The target is high mobility group protein dsp1 from Anaeramoeba ignava, and the sequence used here may be just one domain of it. The site of interest is mostly helical, with a few loop residues, and mixes acidic and polar side chains with hydrophobic ones.

Target sequence: MSSSSNQKNLQKPKRPLSAFLIFCRENRETIKQQNPNMKMSELTKQLAEIWKSLTDEEKQIYQDQAQQLKNEYEIALRDYENQNN

The binder is a 126-residue nanobody, with binding loops CDR1, CDR2 and CDR3. Both chains are numbered sequentially, without an antibody numbering scheme.

Starting nanobody: QVQLQESGGGLVQAGGSLRLSCAASGSILSINSVGWYRQAPGKEREFVAGILRSGYTLYADSVKGRFTISRDNAKNTVYLQMNSLKPEDTAVYYCAVVFLGRNLLQRIKNGDADYWGQGTQVTVSS

The two are predicted to dock like this:
């Protein structure tokens, strides 16, 4: 069986996660474990409040990763848009 | 070498209060997250409280409402105010520094810390 794919059928890349959403992905379970009866909407509010309280240096780790994902997205988007040329 | 020094431990009657201090030279306590942990004889070390550089705080359920973590950046010192102490709070208490990075809250809660203090004994008598 061949594993080759047709380059003209590239999928549109999904938008990259923001710095805040990367932070949420990493920390949600820790907050949930501390507050096991908390609803998802309350978890999101708590994560947003923690995010707002972080210093610029604490946020920078996530901002750097978000920039890396954005760069990867821009390359993938360019490839997707060029496949019909 | 970074050295963290806890102080303020001792013997206290149930219902009493103690204030633990964690000090270090330089700014390591003001630019990082700090956690307090405790280990009772025959038990595993457990998370007590944590404070992020931003001032956001976390507490173990067993100490919520009784303990308060705080930081004085001018003195390069982190405190644990312990009120309404119970015999179950008897343990060696450690402070620890957690560097910035990914999974910060998980690392604080799990005790995956970069530097540890030597510990101070707290004994709560009935």
């Amino acid at each position: 069986m061949s594993s080759s794919s047709n380059q003209k059928n590239l999928q549109k890349p999904k938008r990259p996660l923001s710095a805040f959403l990367i932070f949420c992905r990493e920390n949600r379970e820790t907050i949930k474990q501390q507050n096991p009866n908390m609803k998802m909407s309350e978890l999101t509010k708590q994560l947003a409040e923690i995010w707002k309280s972080l210093t610029d240096e604490e946020k920078q780790i996530y901002q750097d990763q978000a920039q890396q994902l954005k760069n990867e997205y821009e390359i993938a988007l360019r490839d997707y848009e060029n496949q019909n040329n | 070498q970074v050295q963290l020094q806890e102080s303020g431990g001792g013997l206290v009657q149930a219902g009493g209060s103690l204030r633990l201090s964690c000090a270090a030279s330089g700014s390591i306590l003001s630019i990082n997250s700090v956690g307090w942990y405790r280990q009772a004889p025959g038990k595993e070390r457990e998370f007590v409280a944590g404070i992020l550089r931003s001032g956001y705080t976390l507490y173990a359920d067993s100490v919520k409402g009784r303990f308060t973590i705080s930081r004085d950046n001018a003195k390069n010192t982190v405190y644990l105010q312990m009120n309404s102490l119970k015999p179950e709070d008897t343990a060696v208490y450690y402070c620890a520094v957690v560097f910035l990075g990914r999974n910060l809250l998980q690392r604080i809660k799990n005790g995956d810390a970069d530097y540890w203090g030597q510990g101070t004994q707290v004994t709560v008598s009935s």

All structures and effects below come from a computer model's assessment of the interface, and none has been confirmed by experiment. The starting design, which the model cannot place reliably on the target, serves as the initial running best.

## Step 1: Position 109 in CDR3

Mutating the binder's lysine 109 to tyrosine is predicted to improve binding. The lysine design has no dependable pose, whereas the variant settles with Tyr109 against the target's Thr30 and Gln34. A fairly rigid ring with a polar tip plausibly suits these uncharged side chains better than a flexible, charged chain does. Tyr109 is carried forward.

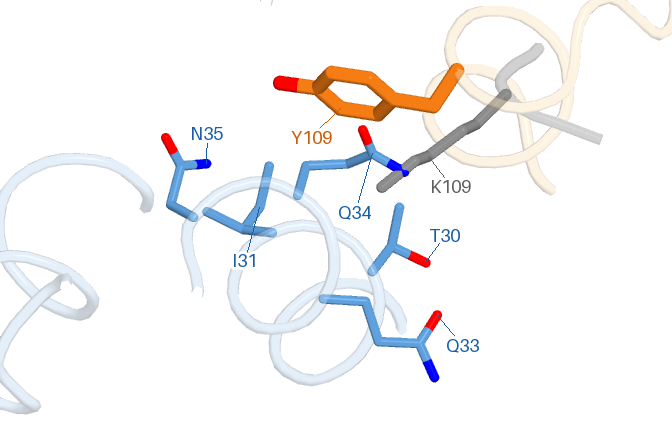
Lysine 109 (gray) to tyrosine (orange), with target residues including Thr30, Ile31 and Gln34 in blue. The close-ups each come from a single predicted structure, whose polar contacts are dashed; the discussion ignores those that don't recur across predictions.

## Step 2: Positions 53, 54, 58 and 105

The binder's arginine 53 to lysine, serine 54 to histidine, leucine 58 to valine and leucine 105 to methionine are together strongly disfavored by the calculation. In the running best, Arg53 forms a salt bridge with target Glu57, Ser54 hydrogen-bonds to the backbone of target Ser53, and Leu105 rests on target Asn27 and Ile31. Binder Leu58 has no lasting contact. The variant lacks a reliable pose, and no single mutation can be blamed.

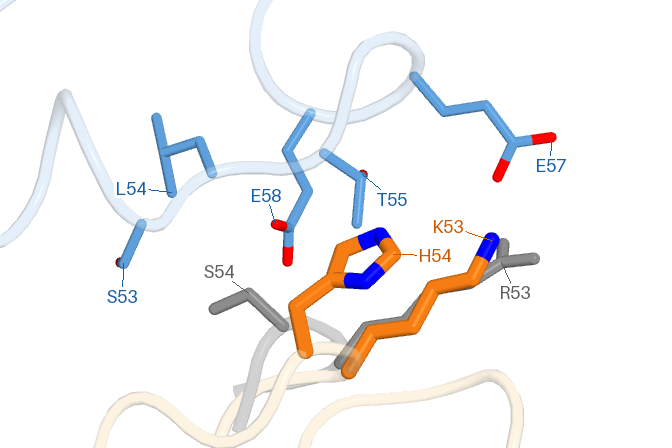
Serine 54 to histidine and arginine 53 to lysine, overlaid on the earlier pose near target Ser53, Leu54 and Glu57.

## Step 3: Position 104 in CDR3

With leucine 104 changed to asparagine, the nanobody is predicted to bind more weakly. Either side chain only grazes target Glu58. Elsewhere, binder Tyr56 gains a hydrogen bond to target Glu49 and binder Gln106 to the backbone of target Glu26, while binder Arg53 loses its backbone hydrogen bond to Glu58. These mixed changes offer no clear explanation, and Leu104 stays.

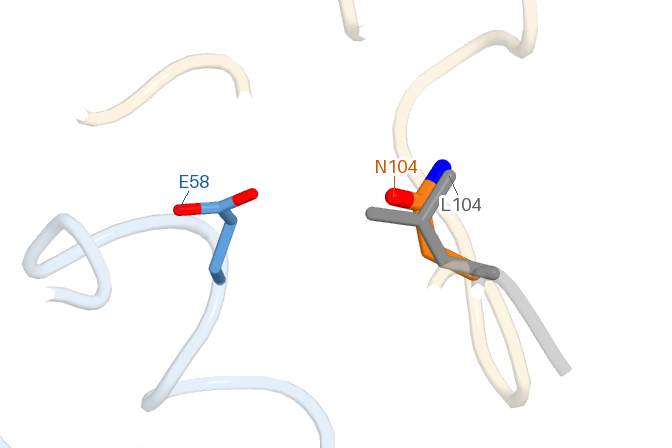
Leucine 104 to asparagine, beside target Glu58.

## Step 4: Position 56 in CDR2

Changing the binder's tyrosine 56 to arginine is predicted to impair binding severely. The tyrosine lies against target Glu49, Ile50 and Ser53, and with arginine the model finds no convincing placement. A nearby glutamate might seem to invite a positive charge, but covering Ile50 with a ring is probably worth more.

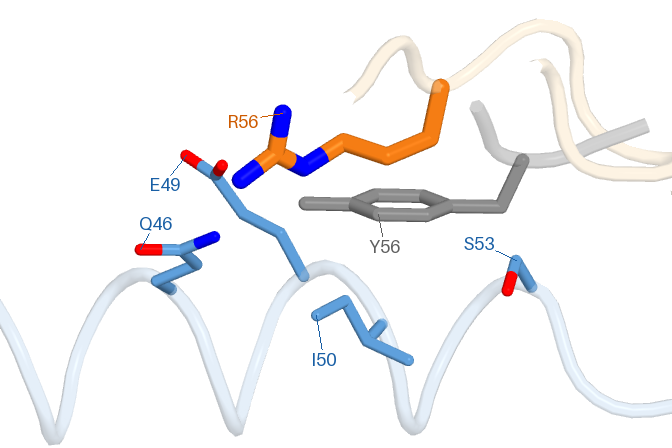
Tyrosine 56 to arginine, near target Glu49, Ile50 and Ser53.

## Step 5: Positions 33, 100, 101 and 104

A variant combining serine 33 to aspartate, leucine 100 to arginine, glycine 101 to tryptophan and leucine 104 to arginine is expected to be a much weaker binder. Beforehand, Leu100 leans on target Glu58, Ser33 and Leu104 brush the same residue, and Gly101 skims target Ile61. Afterward the pose is uncertain. Crowding or charge repulsion could be responsible, but these causes cannot be separated.

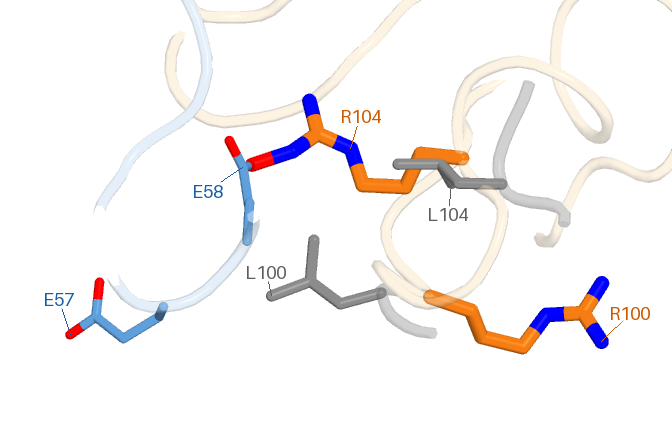
Leucine 100 and leucine 104 to arginine, near target Glu57 and Glu58.

## Step 6: Position 109 in CDR3

The mutation of tyrosine 109 to tryptophan is disfavored by the calculation. The tyrosine's contact with target Thr30 and Gln34 gives way to a complex that cannot be modelled with confidence. Aromatic character alone is apparently insufficient: the larger ring system may fit poorly, or the hydroxyl may be missed.

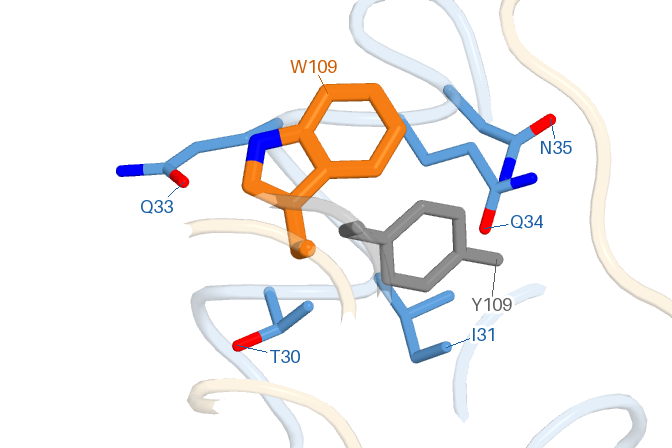
Tyrosine 109 to tryptophan, near target Thr30, Ile31 and Gln34.

## Step 7: Positions 52, 54, 56 and 105

When the binder's leucine 52 goes to lysine, and serine 54, tyrosine 56 and leucine 105 each go to methionine, the design is predicted to bind far more weakly. Leu52 previously sits at the edge of target Ile50, Leu54 and Glu58. The other mutations remove the serine hydroxyl, the ring on target Ile50 and the branched chain on target Ile31. No reliable pose remains, and any of these changes could contribute.

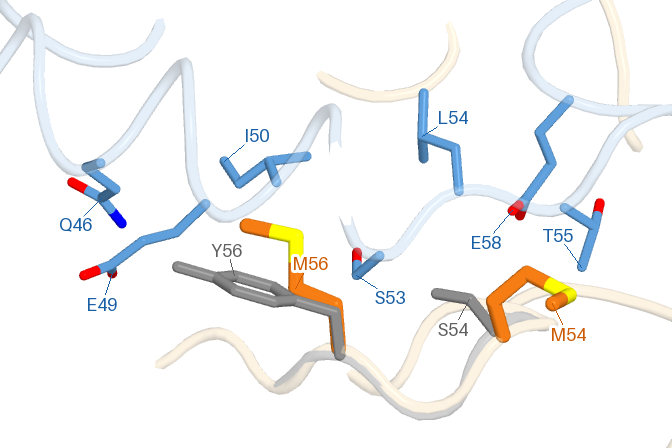
Serine 54 and tyrosine 56 to methionine, overlaid on the earlier pose near target Glu49, Ile50, Ser53 and Leu54.

## Step 8: Position 105 in CDR3

Replacing leucine 105 with arginine is strongly disfavored by the calculation. Leucine nestles against target Asn27 and Ile31, while the arginine variant has no settled position. A long, charged side chain is probably a poor partner for this partly hydrophobic patch.

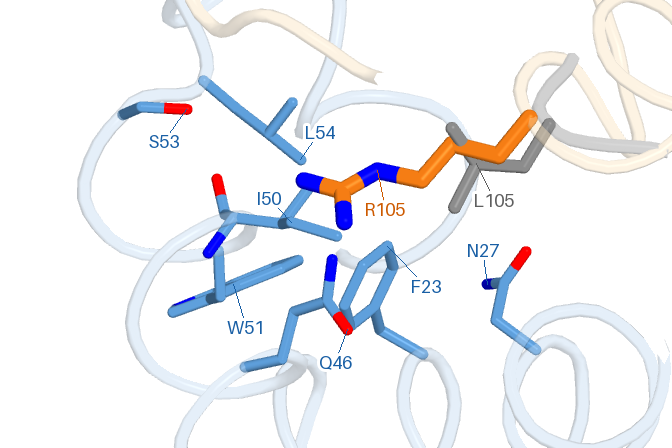
Leucine 105 to arginine, overlaid on the earlier pose near target Phe23, Asn27 and Ile50.

## Step 9: Position 105 in CDR3

Leucine 105 to tyrosine is predicted to impair binding greatly. The contact with target Asn27 and Ile31 again gives way to an uncertain pose. Tyrosine offers ample nonpolar surface, so the result suggests that shape matters too: a broad, flat ring may not fit where a compact, branched chain does.

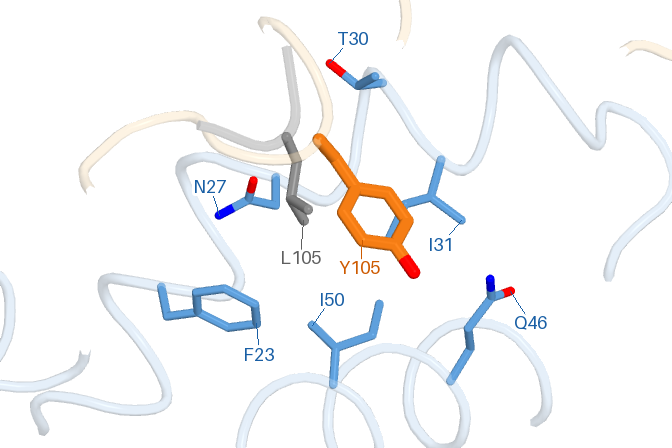
Leucine 105 to tyrosine, near target Phe23, Asn27, Ile31 and Ile50.

## Step 10: Position 52 in CDR2

With leucine 52 mutated to tryptophan, the nanobody is expected to be a weaker binder. The leucine makes only glancing contact with target Ile50, Leu54 and Glu58, and the tryptophan variant cannot be placed reliably. A light contact need not mean there is room to fill, and the added bulk may disturb the loop or its approach.

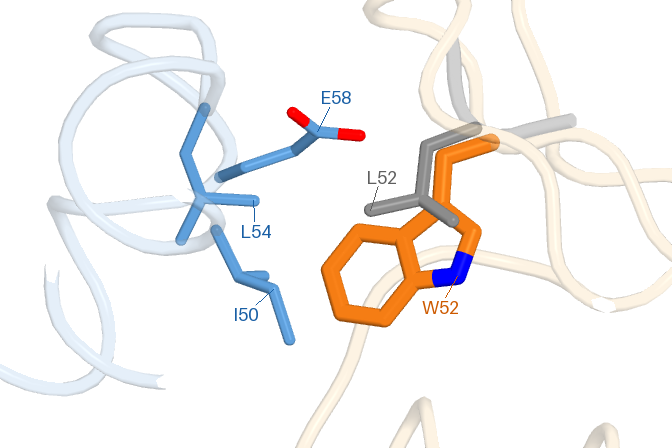
Leucine 52 to tryptophan, near target Ile50, Leu54 and Glu58.

## Step 11: Position 105 in CDR3

The leucine 105 to serine variant is predicted to bind much more weakly. Serine is small and polar, with little surface to offer where leucine meets target Asn27 and Ile31, and the model finds no trustworthy pose. Since larger replacements also fare badly, this patch seems to need a close match in both size and chemistry.

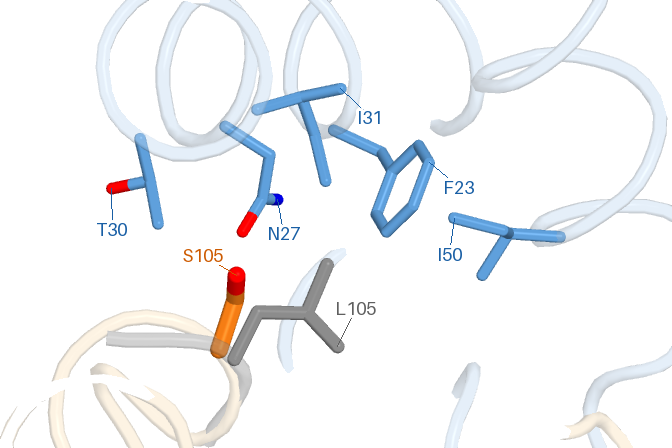
Leucine 105 to serine, overlaid on the earlier pose near target Asn27, Thr30 and Ile31.

## Step 12: Position 109 in CDR3

Mutating tyrosine 109 to glutamine is predicted to impair binding. Ring packing on target Thr30 and Gln34 is exchanged for hydrogen bonds to target Gln33 and Gln34, and the nanobody shifts. Binder Tyr56 now meets target Ile31 and Gln46, and binder Leu58 meets target Gln34. Meanwhile, binder Arg53 loses its backbone bond to target Glu58, and binder Ser54 loses its hydrogen bond to target Ser53 and its packing on target Leu54. The tyrosine may therefore help position the whole interface.

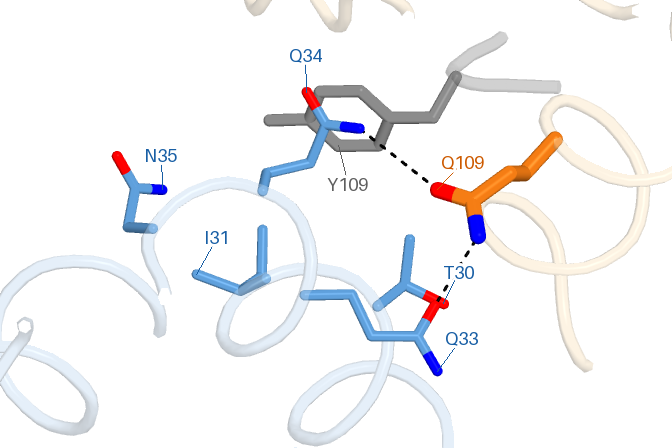
Tyrosine 109 to glutamine, near target Thr30, Gln33 and Gln34.

## Step 13: Position 53 in CDR2

Changing the binder's arginine 53 to glutamine is favored by the calculation. The salt bridge with target Glu57 disappears, but glutamine hydrogen-bonds to target Thr55 and Glu57, fits against Thr55 and Glu58, and keeps the backbone bond to Glu58. Binder Ser54 trades its hydrogen bond to target Ser53 for a backbone bond to Glu58. A neutral amide that both donates and accepts hydrogen bonds seems to suit this spot better than a longer, charged chain. Gln53 joins Tyr109 in the running best.

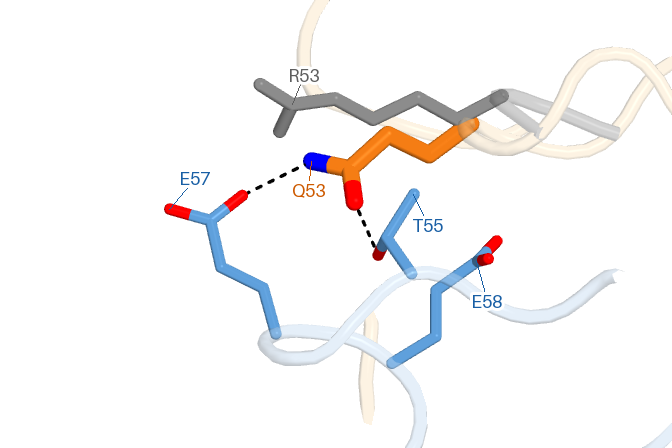
Arginine 53 to glutamine, beside target Thr55, Glu57 and Glu58.

## Step 14: Positions 33, 53, 100 and 103

Together, serine 33 to arginine, glutamine 53 to asparagine, leucine 100 to arginine and asparagine 103 to serine give a design expected to be a far weaker binder. The mutations alter residues that engage target Thr55, Glu57 and Glu58, along with Asn103, whose backbone bonds to target Glu26. The resulting pose is unreliable. Individual effects are unknown, but adding positive charge near glutamates is no guarantee of a predicted gain.

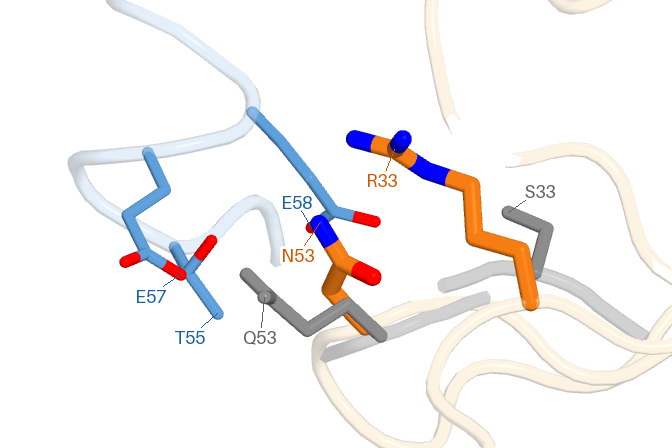
Glutamine 53 to asparagine and serine 33 to arginine, overlaid on the earlier pose near target Thr55, Glu57 and Glu58.

## Step 15: Position 100 in CDR3

Leucine 100 to isoleucine leaves predicted binding essentially unchanged. Both isomers lie against target Glu57 and Glu58, presumably along their nonpolar stems. Binder Tyr56 adds packing on target Glu49, and binder Lys64 a hydrogen bond to target Asn35, without a net benefit. The running best keeps leucine.

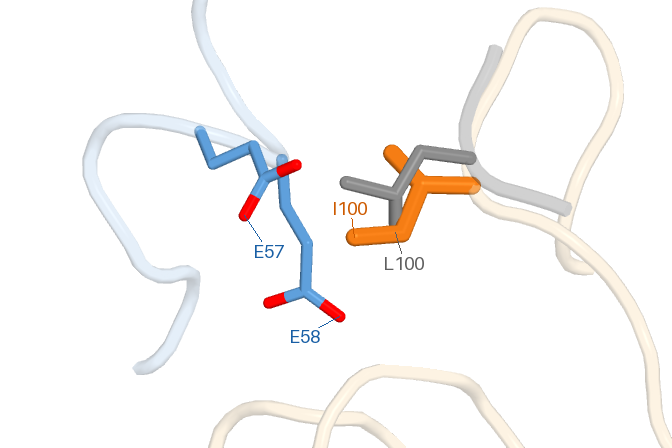
Leucine 100 to isoleucine, beside target Glu57 and Glu58.

## Step 16: Positions 31, 100, 106 and 110

With the binder's isoleucine 31 to lysine, leucine 100 to isoleucine, glutamine 106 to lysine and asparagine 110 to threonine, the design is predicted to bind more tightly. Lys106 packs against target Thr30, where glutamine only brushed Asn27 and Thr30. Ile100 preserves the contact with target Glu57 and Glu58, while binder positions 31 and 110 have no consistent contact before or after. The lysines may complement the acidic site, but no mutation can be credited separately, and Ile100 alone was neutral. All four are carried forward.

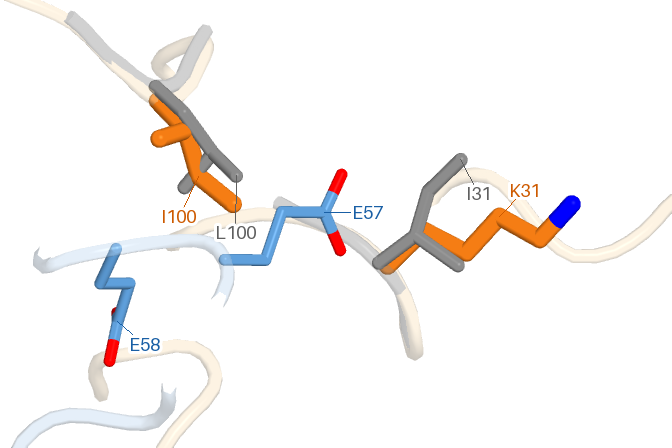
Leucine 100 to isoleucine and isoleucine 31 to lysine, shown with target Glu57 and Glu58.

## Step 17: Position 105 in CDR3

Mutating leucine 105 to glycine is predicted to impair binding sharply. The side chain that meets target Asn27 and Ile31 is gone, and the model no longer settles on a pose. Lost nonpolar packing is the likely cause, as with serine, perhaps compounded by a more flexible loop.

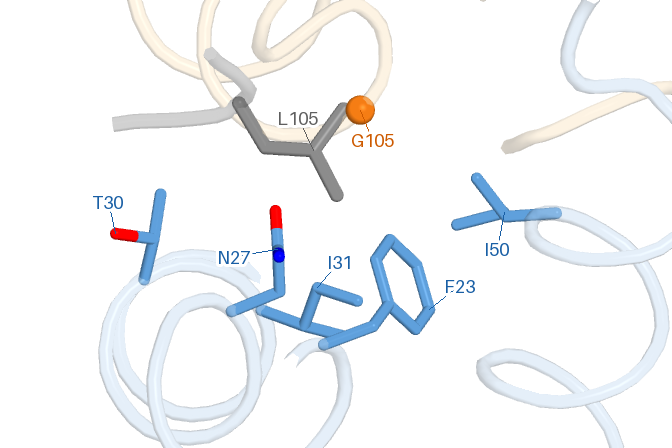
Leucine 105 to glycine, near target Asn27, Thr30 and Ile31.

## Step 18: Positions 53, 100, 103 and 111

The combination of glutamine 53 to arginine, isoleucine 100 to serine, asparagine 103 to leucine and glycine 111 to alanine is disfavored by the calculation. Arg53 regains the salt bridge to target Glu57 but lacks glutamine's hydrogen bonds to Thr55 and Glu58. Ser100 hydrogen-bonds to Glu58 but leaves Glu57. Leu103 gives up the hydrogen bonds to target Glu26, only grazing it and Tyr62, and position 111 stays out of steady contact.

Elsewhere, binder Ser54 loses its hold on target Leu54 and Glu58, binder Leu105 exchanges target Ile31 for Ile50, and binder Tyr56 bonds to target Glu49. The weakened polar network is a plausible cause, though no mutation is isolated here.

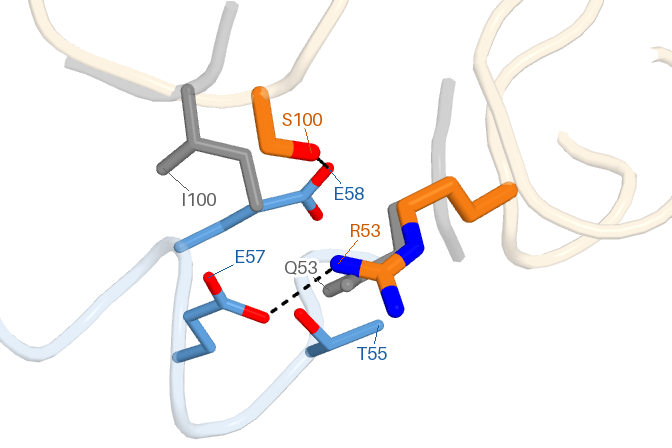
Glutamine 53 to arginine and isoleucine 100 to serine, near target Thr55, Glu57 and Glu58.

## Step 19: Position 53 in CDR2

With glutamine 53 changed to threonine, the nanobody is predicted to bind more weakly. Threonine hydrogen-bonds to target Glu58 but no longer engages Thr55 or Glu57, probably because it is too short. Binder Ser54 regains its bond to the backbone of target Ser53 while losing Leu54 and Glu58, and binder Leu105 adds contact with target Ile50. Gln53 stays.

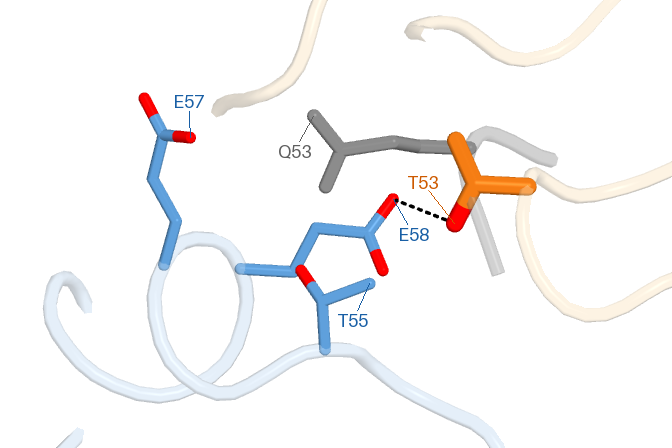
Glutamine 53 to threonine, beside target Thr55, Glu57 and Glu58.

## The final design

The best design overall comes from step 16 and differs from the start at Lys31, Gln53, Ile100, Lys106, Tyr109 and Thr110. It is expected to be a much stronger binder than the starting nanobody, although its modelled interface carries only moderate confidence.

Final nanobody: QVQLQESGGGLVQAGGSLRLSCAASGSILSKNSVGWYRQAPGKEREFVAGILQSGYTLYADSVKGRFTISRDNAKNTVYLQMNSLKPEDTAVYYCAVVFIGRNLLKRIYTGDADYWGQGTQVTVSS

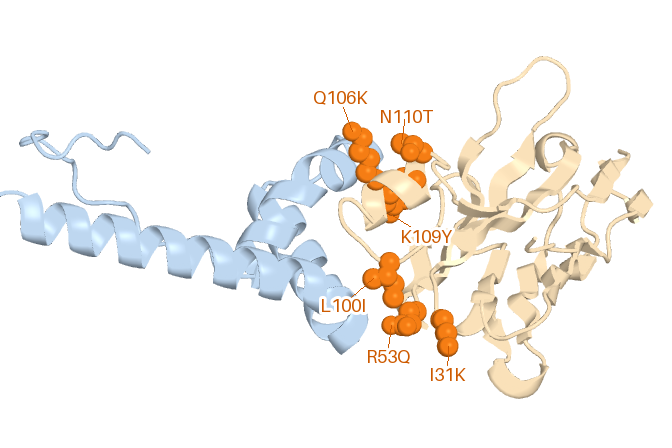
The final complex, with the target in pale blue, the binder in pale orange and the side chains that differ from the start as orange spheres.

## What this target wants from a binder

The predictions favor well-fitted CDR3 packing on the target's Asn27, Thr30, Ile31 and Gln34. Binder position 105 calls for compact, nonpolar leucine, and position 109 for tyrosine over lysine, tryptophan or glutamine. Between them, binder Lys106 rests on Thr30. Nearby, binder Arg102 forms a salt bridge with target Glu26 and lies against Ile61, while binder Asn103 hydrogen-bonds to Glu26, though neither is tested alone.

In CDR2, the predictions favor glutamine at position 53, a neutral side chain long enough to bond with target Thr55 and Glu57. Binder Ser54 lies against target Ser53 and Leu54 and bonds through its backbone to Glu58, and binder Tyr56 covers target Ile50 and Ser53. CDR3 position 100 completes this side of the interface, with either leucine or isoleucine against target Glu57 and Glu58.

The calculations argue against charged, aromatic or very small side chains at binder position 105, arginine at 56, tryptophan at 52, threonine at 53 and asparagine at 104. Although the site is rich in glutamate, the predictions favor close packing and well-placed hydrogen bonds over simply setting an arginine beside each negative charge.